A helical minibinder against a DUF3786 domain-containing protein from Eubacterium limosum

The binder covered a surface of the Eubacterium limosum DUF3786 domain-containing protein formed by helices, a short strand and neighbouring loops. Aromatic and aliphatic side chains lay there among acidic ones. All structures and binding effects described here came from computation rather than measurement.

Target sequence: MDLADETPVSDAFVPFADQQEGLLRGTKFDHTAAQALRAFLTGRRPEQVKAALQKLDAAFVPSNADLCAVLPFLPCYPIALKIWFDDEEFPPEGKLLLSKSASHYLTIEDAVVAGEFILRELETAFVS

Starting binder, 66 residues: SLSLAERIAKLRSEITGGYAAIKRYRKEAAKNPVGSLTWRRLQALISNKIYMIPIRKRLLAEAEAQ

Predicted complex (target, then binder):
Amino acid sequence: MDLADETPVSDAFVPFADQQEGLLRGTKFDHTAAQALRAFLTGRRPEQVKAALQKLDAAFVPSNADLCAVLPFLPCYPIALKIWFDDEEFPPEGKLLLSKSASHYLTIEDAVVAGEFILRELETAFVS
Amino acid sequence: SLSLAERIAKLRSEITGGYAAIKRYRKEAAKNPVGSLTWRRLQALISNKIYMIPIRKRLLAEAEAQ
Repeated sequence: MDLADETPVSDAFVPFADQQEGLLRGTKFDHTAAQALRAFLTGRRPEQVKAALQKLDAAFVPSNADLCAVLPFLPCYPIALKIWFDDEEFPPEGKLLLSKSASHYLTIEDAVVAGEFILRELETAFVS
Repeated sequence: SLSLAERIAKLRSEITGGYAAIKRYRKEAAKNPVGSLTWRRLQALISNKIYMIPIRKRLLAEAEAQ
């Protein structure tokens, strides 16, 4: 991939709001993505969600979340999805996170497009 | 917040960057099977750039008329 012929990709992940020039648009997307993920996760079984993520080439990594999937949106542009499934006391929660190196590869505009596309891919992968 | 001059410079850079990004993403997409996951992801980025160019050109014209 010609897009990834330079600096190493970071394995540390941060909110979209933390991107350079991302204060407004990144914060807005962090919020809308969390709302979309809660709606998506509500009432869905963990094994089915994991299967959908596998269709998107996710790598599952250890984390403080119930499930953490690293999605190579492009080979050098990983996006992490952290999921806490619902329990007796709390609704489910999801967060999309960008690699700390993301601004070297995509602008905040491109990052939001990637995040929105991943959310649509996840919905599509789940039903098919 | 950006001054008017900084906003004009940013819009011009974003327009130039948009054309360059389309060319770069199309080259990268061509390395992938049509309809593949990576191909479709690159098409999403391309589509957004195409959509934004005329919008940014209009905003630039408005800013230059200030």

The binder's second helix made most of the initial contacts. Its Leu37, Leu42, Ala44 and Leu45 lay against target Leu56, Leu74, Phe117 and Phe73, respectively, while Arg41, Lys49 and Arg56 paired with target acids. From the first helix, Tyr25 hydrogen-bonded to target Asp110. Each design mutated the incumbent, the best binder so far, and was compared with it.

1. The Lys10→Arg + Leu37→Trp + Arg41→Val + Lys49→Asn variant, set against the starting binder, was predicted to be a much weaker binder. Val41 touched target Ala114 and Phe117 but could not reproduce arginine's salt bridge to Glu121 or its hydrogen bonds to the Pro72 and Phe73 backbone. Positions 10 and 49 also lost their ion pairs, and the pose shifted. Trp37's added contact with target Glu121 apparently offered little compensation.

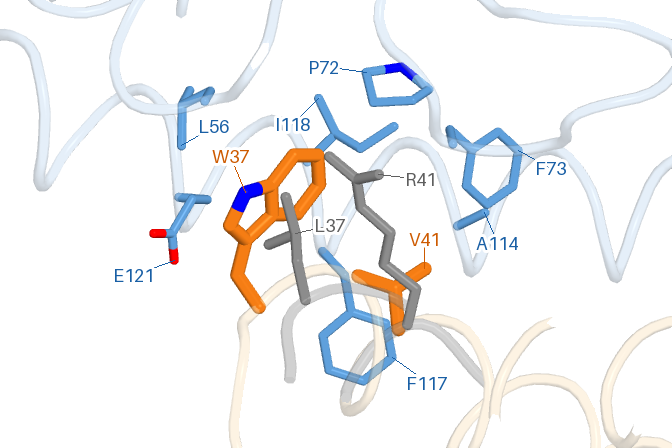
Arg41→Val and Leu37→Trp near target Leu56, Phe73, Phe117 and Glu121, with old side chains gray, new ones orange and target residues blue. These views use one predicted model apiece and draw its polar contacts as dashes; the text counts only contacts that most of the models share.

2. The Leu45→Phe + Lys49→Ile form was modelled to grip the target far less tightly, and no reliable pose emerged. Leu45 had nestled against target Phe73, Asp110 and Val113, while Lys49 had paired with Glu109 and Asp110. Added bulk, lost charge or both could have been responsible.

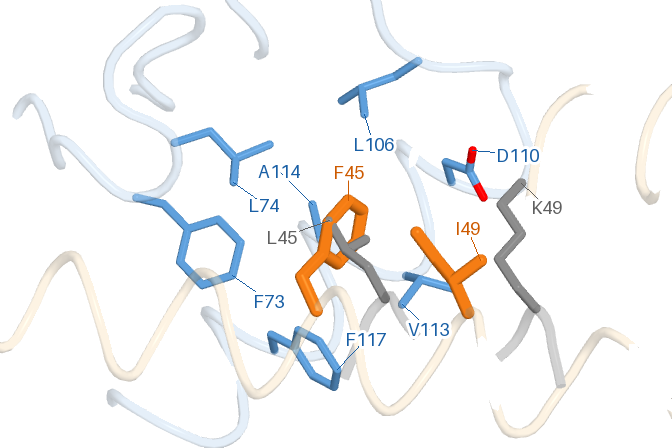
Leu45→Phe and Lys49→Ile beside target Phe73, Asp110 and Val113.

3. Predicted binding by the Tyr25→Leu + Lys31→Leu + Asn48→Glu + Lys49→Arg variant trailed the incumbent's by a wide margin. Leu25 touched target Met1 but lacked the hydroxyl to bond with Asp110. Glu48 lost asparagine's hydrogen bond to target Glu109, plausibly because the two acids repelled, and Arg49 paired with Asp110 alone.

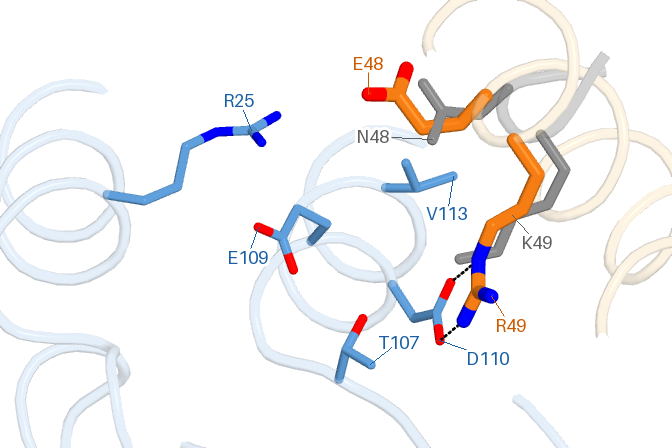
Lys49→Arg and Asn48→Glu near target Glu109, Asp110 and Val113.

4. The Arg41→Lys + Asn48→Asp variant was computed to be a weaker binder than the incumbent. Lys41 kept the hydrogen bonds to the target backbone but lost the salt bridge to Glu121, which binder Arg40 took up. Asp48 lost the hydrogen bond to target Glu109, as did binder Lys49 its ion pair there. An acid again seemed ill suited to position 48.

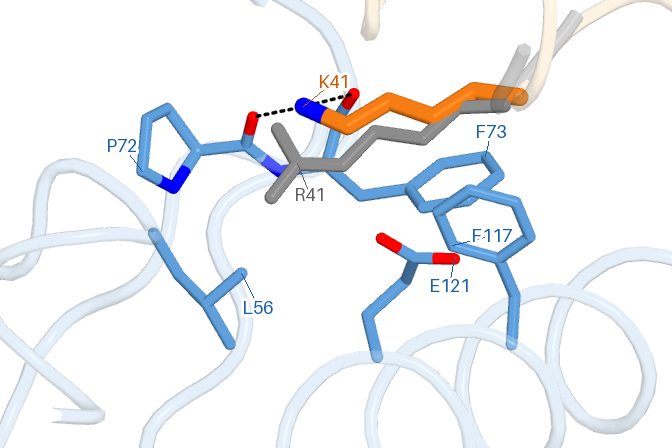
Arg41→Lys among target Pro72, Phe73, Phe117 and Glu121.

5. The Leu37→Arg + Arg56→Lys form was predicted to grip the target more tightly and became the incumbent. Arg37 retained leucine's contact with target Leu56, touched Glu121, hydrogen-bonded to the Lys55 backbone and formed a salt bridge with Asp57. Binder Lys56 simply preserved the ion pair with Glu109, while Asn48 lost its bond to that acid. Arg37, a hydrocarbon stem with a charged tip, was therefore the likelier source of the gain.

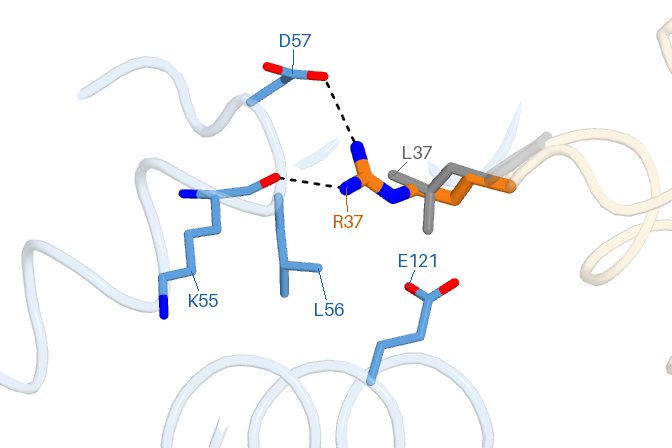
Leu37→Arg beside target Lys55, Leu56, Asp57 and Glu121.

6. Modelled binding by the Leu42→Gln + Leu45→Met variant fell far behind the incumbent's. The leucines had covered target Leu74, Phe73 and Val113; neither replacement held a steady contact, and the pose moved. A polar amide and a more flexible chain probably fitted this nonpolar patch less well.

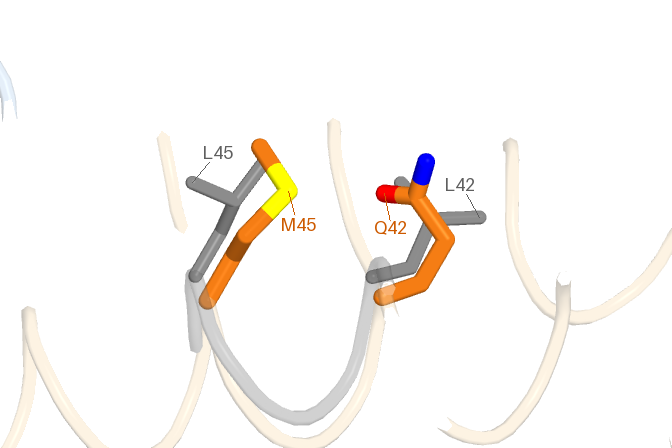
Leu45→Met and Leu42→Gln, with the old binder laid onto the new pose and no target residue close enough to draw.

7. The Arg40→Gly + Leu42→Phe + Leu45→Lys + Lys56→Asn variant was predicted to be a much weaker binder, with no dependable placement on the target. Lys45 brought charge to a site bordered by target Phe73 and Val113, and Asn56 could not form the salt bridge to Glu109. Glycine may also have loosened the helix.

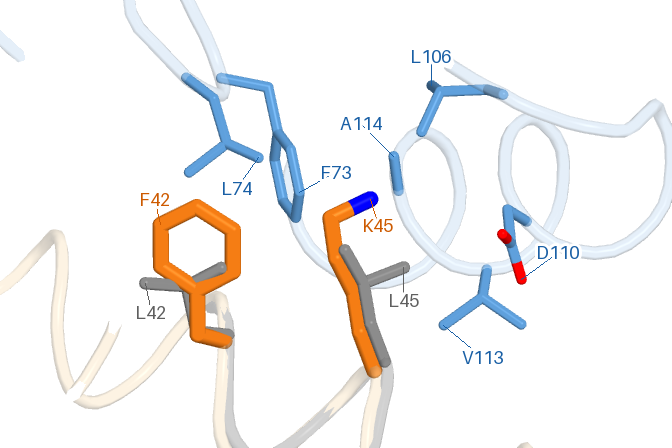
Leu45→Lys and Leu42→Phe, laid onto the earlier pose near target Phe73, Leu74 and Val113.

8. The Arg7→Gln + Ala21→Asp form was computed to grip far less tightly. Neither position held a steady contact before or after, yet the pose shifted, and binder Lys10 and Lys49 lost their salt bridges to target Glu21 and Glu109. Direct contacts at the mutated sites did not explain the result.

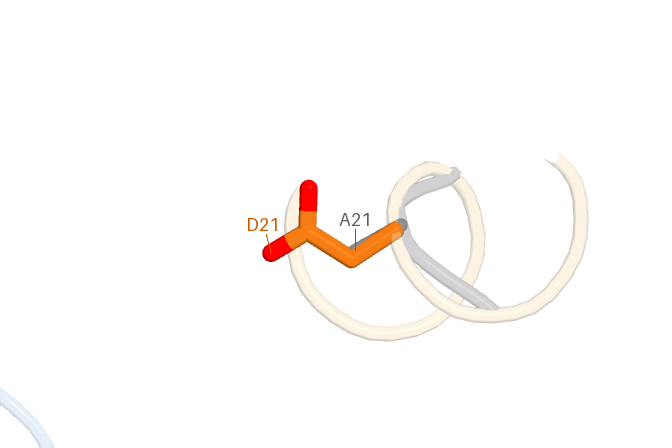
Ala21→Asp, with the old binder laid onto the new pose and no target residue within drawing range.

9. Predicted binding by the Arg24→Val + Arg41→Trp variant lagged far behind the incumbent's. Arg24 had only grazed target Tyr105. Trp41 lay against target Leu74, Tyr77, Ala114 and Phe117 but surrendered the backbone hydrogen bonds and the Glu121 salt bridge. Binder Ala44 and Leu45 lost contact with Phe117 and Phe73, suggesting that the large ring disturbed its neighbours.

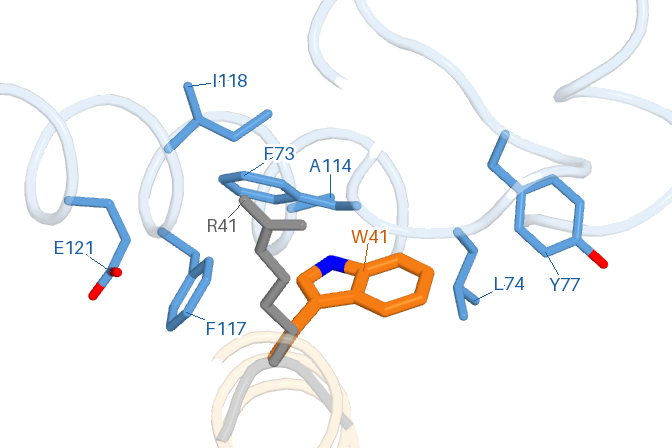
Arg41→Trp among target Leu74, Tyr77, Phe117 and Glu121.

10. The Ala21→Asp + Asn32→Tyr + Val34→Pro + Asn48→His variant was modelled as a stronger binder and became the incumbent. Asn48 had been touching only target Val113; histidine kept that contact and also leaned on Glu109, hydrogen-bonding to it. Binder Arg24 gained a bond to the target's Tyr105 backbone. Tyr32 merely brushed target Pro75, Pro34 made no steady contact, and Asp21 sat near the like-charged Asp110. The Lys10 and Lys49 ion pairs with target Glu21 and Glu109 lapsed. His48 was a plausible contributor, although its effect was not isolated.

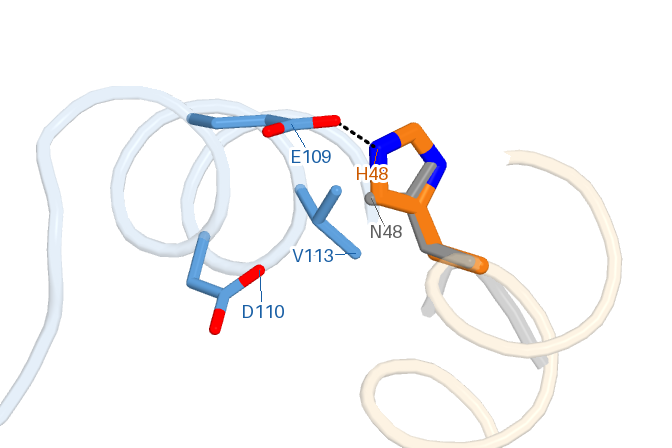
Asn48→His beside target Glu109, Asp110 and Val113.

11. The Arg7→Gln + Tyr32→Asn + Ala44→Val + His48→Asn form was predicted to grip far less tightly, and it adopted a different pose. Position 44 left target Phe117 for Leu3 and Tyr105, and position 48 left Glu109 and Val113 for Tyr105 and Leu106. Branched valine may not have fitted where alanine had, though Arg7→Gln had also accompanied the displacement in design 8.

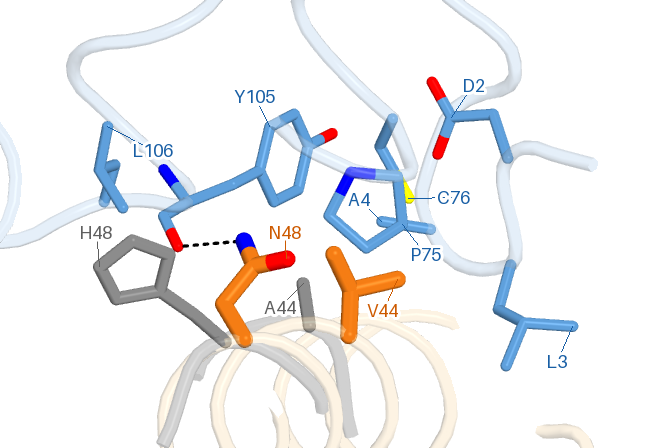
His48→Asn and Ala44→Val near target Leu3, Tyr105 and Leu106, with the old binder laid onto the new pose.

12. Computed binding by the Tyr25→Leu + Arg41→Thr variant fell well short of the incumbent's. Tyr25 had rested on target Leu3 and Leu106 and bonded to Asp110, whereas leucine held no steady contact. Thr41 still bonded to the target's Phe73 backbone but lost the links to Pro72 and Glu121. The pose shifted, and binder Arg24 and Arg37 lost their hydrogen bonds to the target backbone.

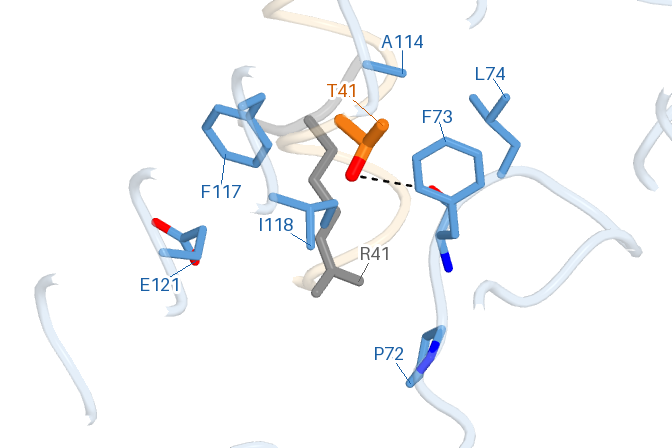
Arg41→Thr near target Pro72, Phe73, Phe117 and Glu121.

13. The Arg24→Asp + Tyr25→Arg + Glu28→Val + Arg37→Gln variant was predicted to be a much weaker binder. Asp24 gave up hydrogen bonds to the target's Met1 and Tyr105 backbone and placed negative charge near Asp2. Gln37 only skimmed the site that arginine had engaged. These losses apparently outweighed Arg25's new salt bridge with target Asp110 and the removal of Glu28's charge from beside Asp2.

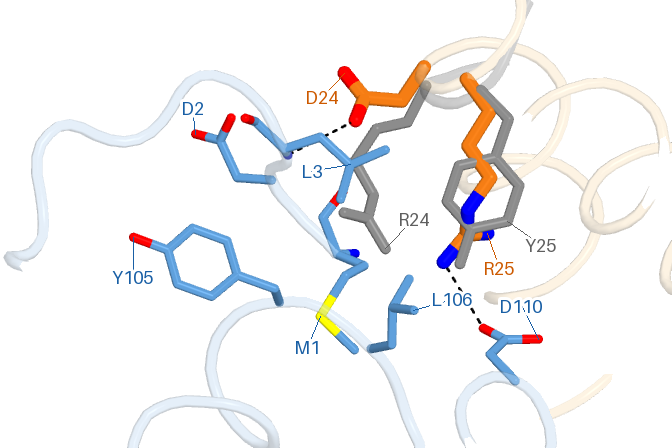
Tyr25→Arg and Arg24→Asp near target Met1, Asp2, Tyr105 and Asp110.

14. The Tyr25→Lys + Arg40→Phe + Leu42→Trp + His48→Gln form was modelled to grip far less tightly and found no credible pose. It removed the rings that had met target Leu106 and Glu109 and put a much larger side chain where Leu42 had touched Leu74. The individual effects could not be separated.

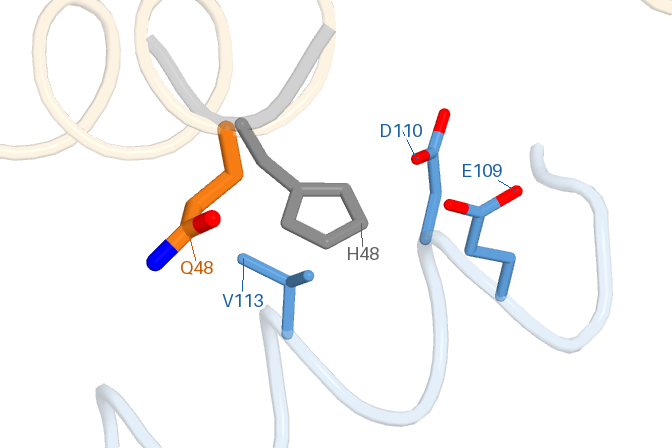
His48→Gln, laid onto the earlier pose beside target Glu109, Asp110 and Val113.

15. Predicted binding by the Arg40→Trp + Leu45→Phe variant trailed the incumbent's greatly. Trp40, like arginine, only grazed target Phe117. Phe45 kept leucine's partners and added target Leu106 and Ala114, but binder Tyr25 lost its hold on Leu3 and Leu106. The larger ring may have crowded the tyrosine, gaining contacts at a neighbour's expense.

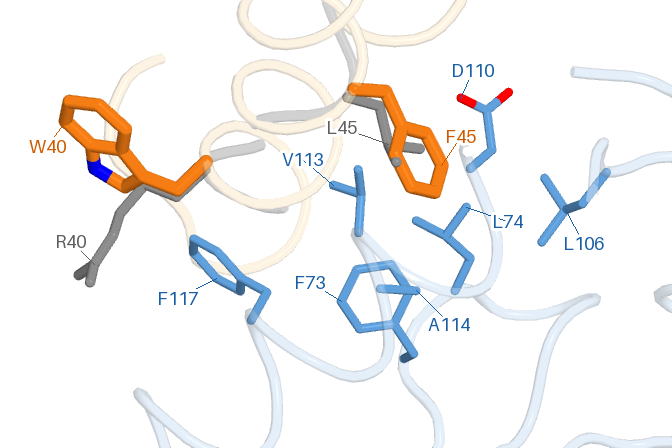
Leu45→Phe and Arg40→Trp near target Phe73, Leu106, Val113 and Phe117.

16. The Tyr25→His + Tyr32→Arg + Arg37→Ile + Leu45→Pro variant was computed to be a much weaker binder, and its position on the target was unresolved. Proline, lacking an amide hydrogen, probably disrupted the second helix where Leu45 had met target Phe73. Ile37 could not supply arginine's bonds to target Lys55 and Asp57.

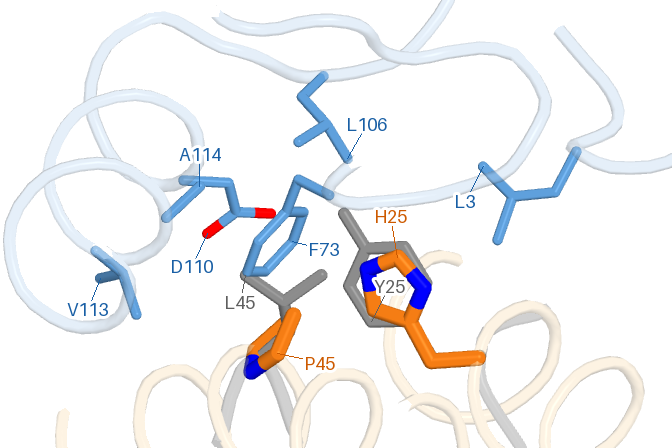
Leu45→Pro and Tyr25→His, laid onto the earlier pose near target Phe73, Leu106 and Asp110.

17. The Gly18→Ala + Tyr32→Asn + Thr38→Ile + His48→Asn form was predicted to grip less tightly. Asn48 kept contact with target Val113 but lost Glu109, and binder Tyr25 slipped off Leu106. The other mutated positions touched the target faintly at most. This supported a role for His48 without proving it, since Tyr32 had also reverted.

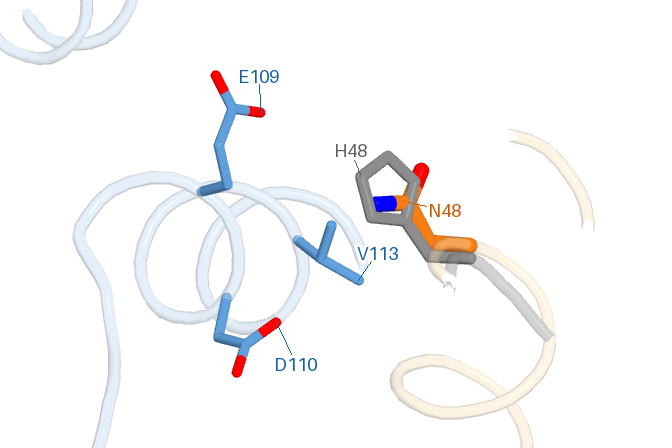
His48→Asn near target Glu109, Asp110 and Val113.

18. Modelled binding by the Ala5→Lys + Gly17→Asn variant resembled that of the incumbent, which was retained. Neither position made steady contact before or after. Binder Arg24 lost its hydrogen bond to the target's Met1 backbone at little apparent cost.

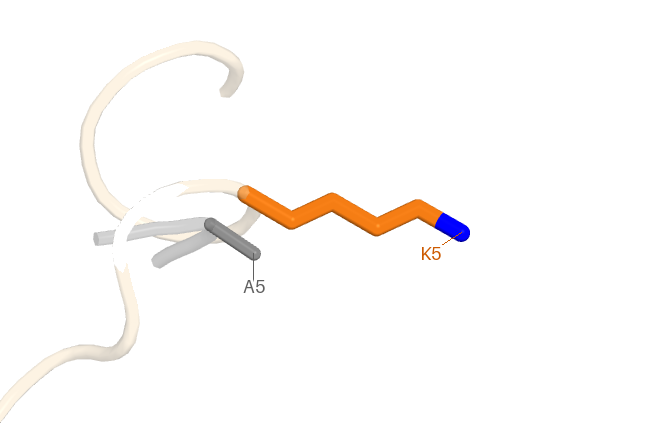
Ala5→Lys, with no target residue near enough to be shown.

Design 10 was the best overall, with a confidently modelled interface and predicted binding far above that of the start. It carried Ala21→Asp + Asn32→Tyr + Val34→Pro + Leu37→Arg + Asn48→His + Arg56→Lys.

Final binder: SLSLAERIAKLRSEITGGYADIKRYRKEAAKYPPGSRTWRRLQALISHKIYMIPIKKRLLAEAEAQ

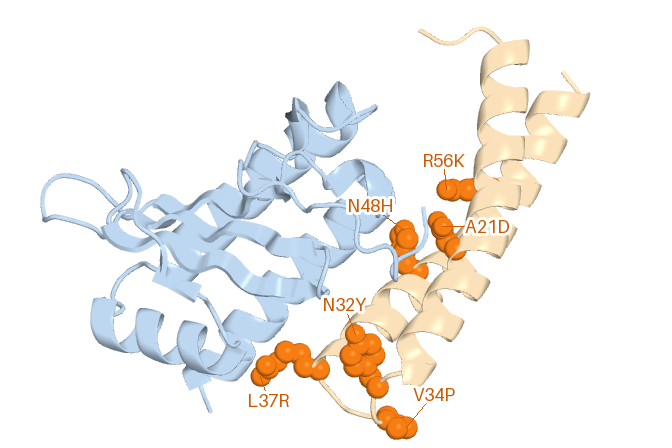
The final complex, with the target pale blue, the binder pale orange and side chains that differ from the start as orange spheres.

The predictions favored a snug nonpolar centre ringed by hydrogen-bond donors and positive charge, although no mutation was tested alone. At the centre, binder Leu42, Ala44 and Leu45 suited target Leu74, Phe117, Phe73 and Val113. Arg41 joined the target's strand backbone to Glu121, which no replacement managed, and Arg37 spanned Leu56 and Asp57. His48, Lys49 and Lys56 addressed the acidic pair Glu109 and Asp110. On the first helix, Tyr25 combined a ring against target Leu3 and Leu106 with a hydroxyl for Asp110, and Arg24 reached the Tyr105 backbone.

The predictions disfavored designs with extra bulk at binder positions 42, 44 or 45, polar substitutes for the central leucines, proline within the second helix, acids at 24 or 48, or any tested replacement of Tyr25 or Arg41.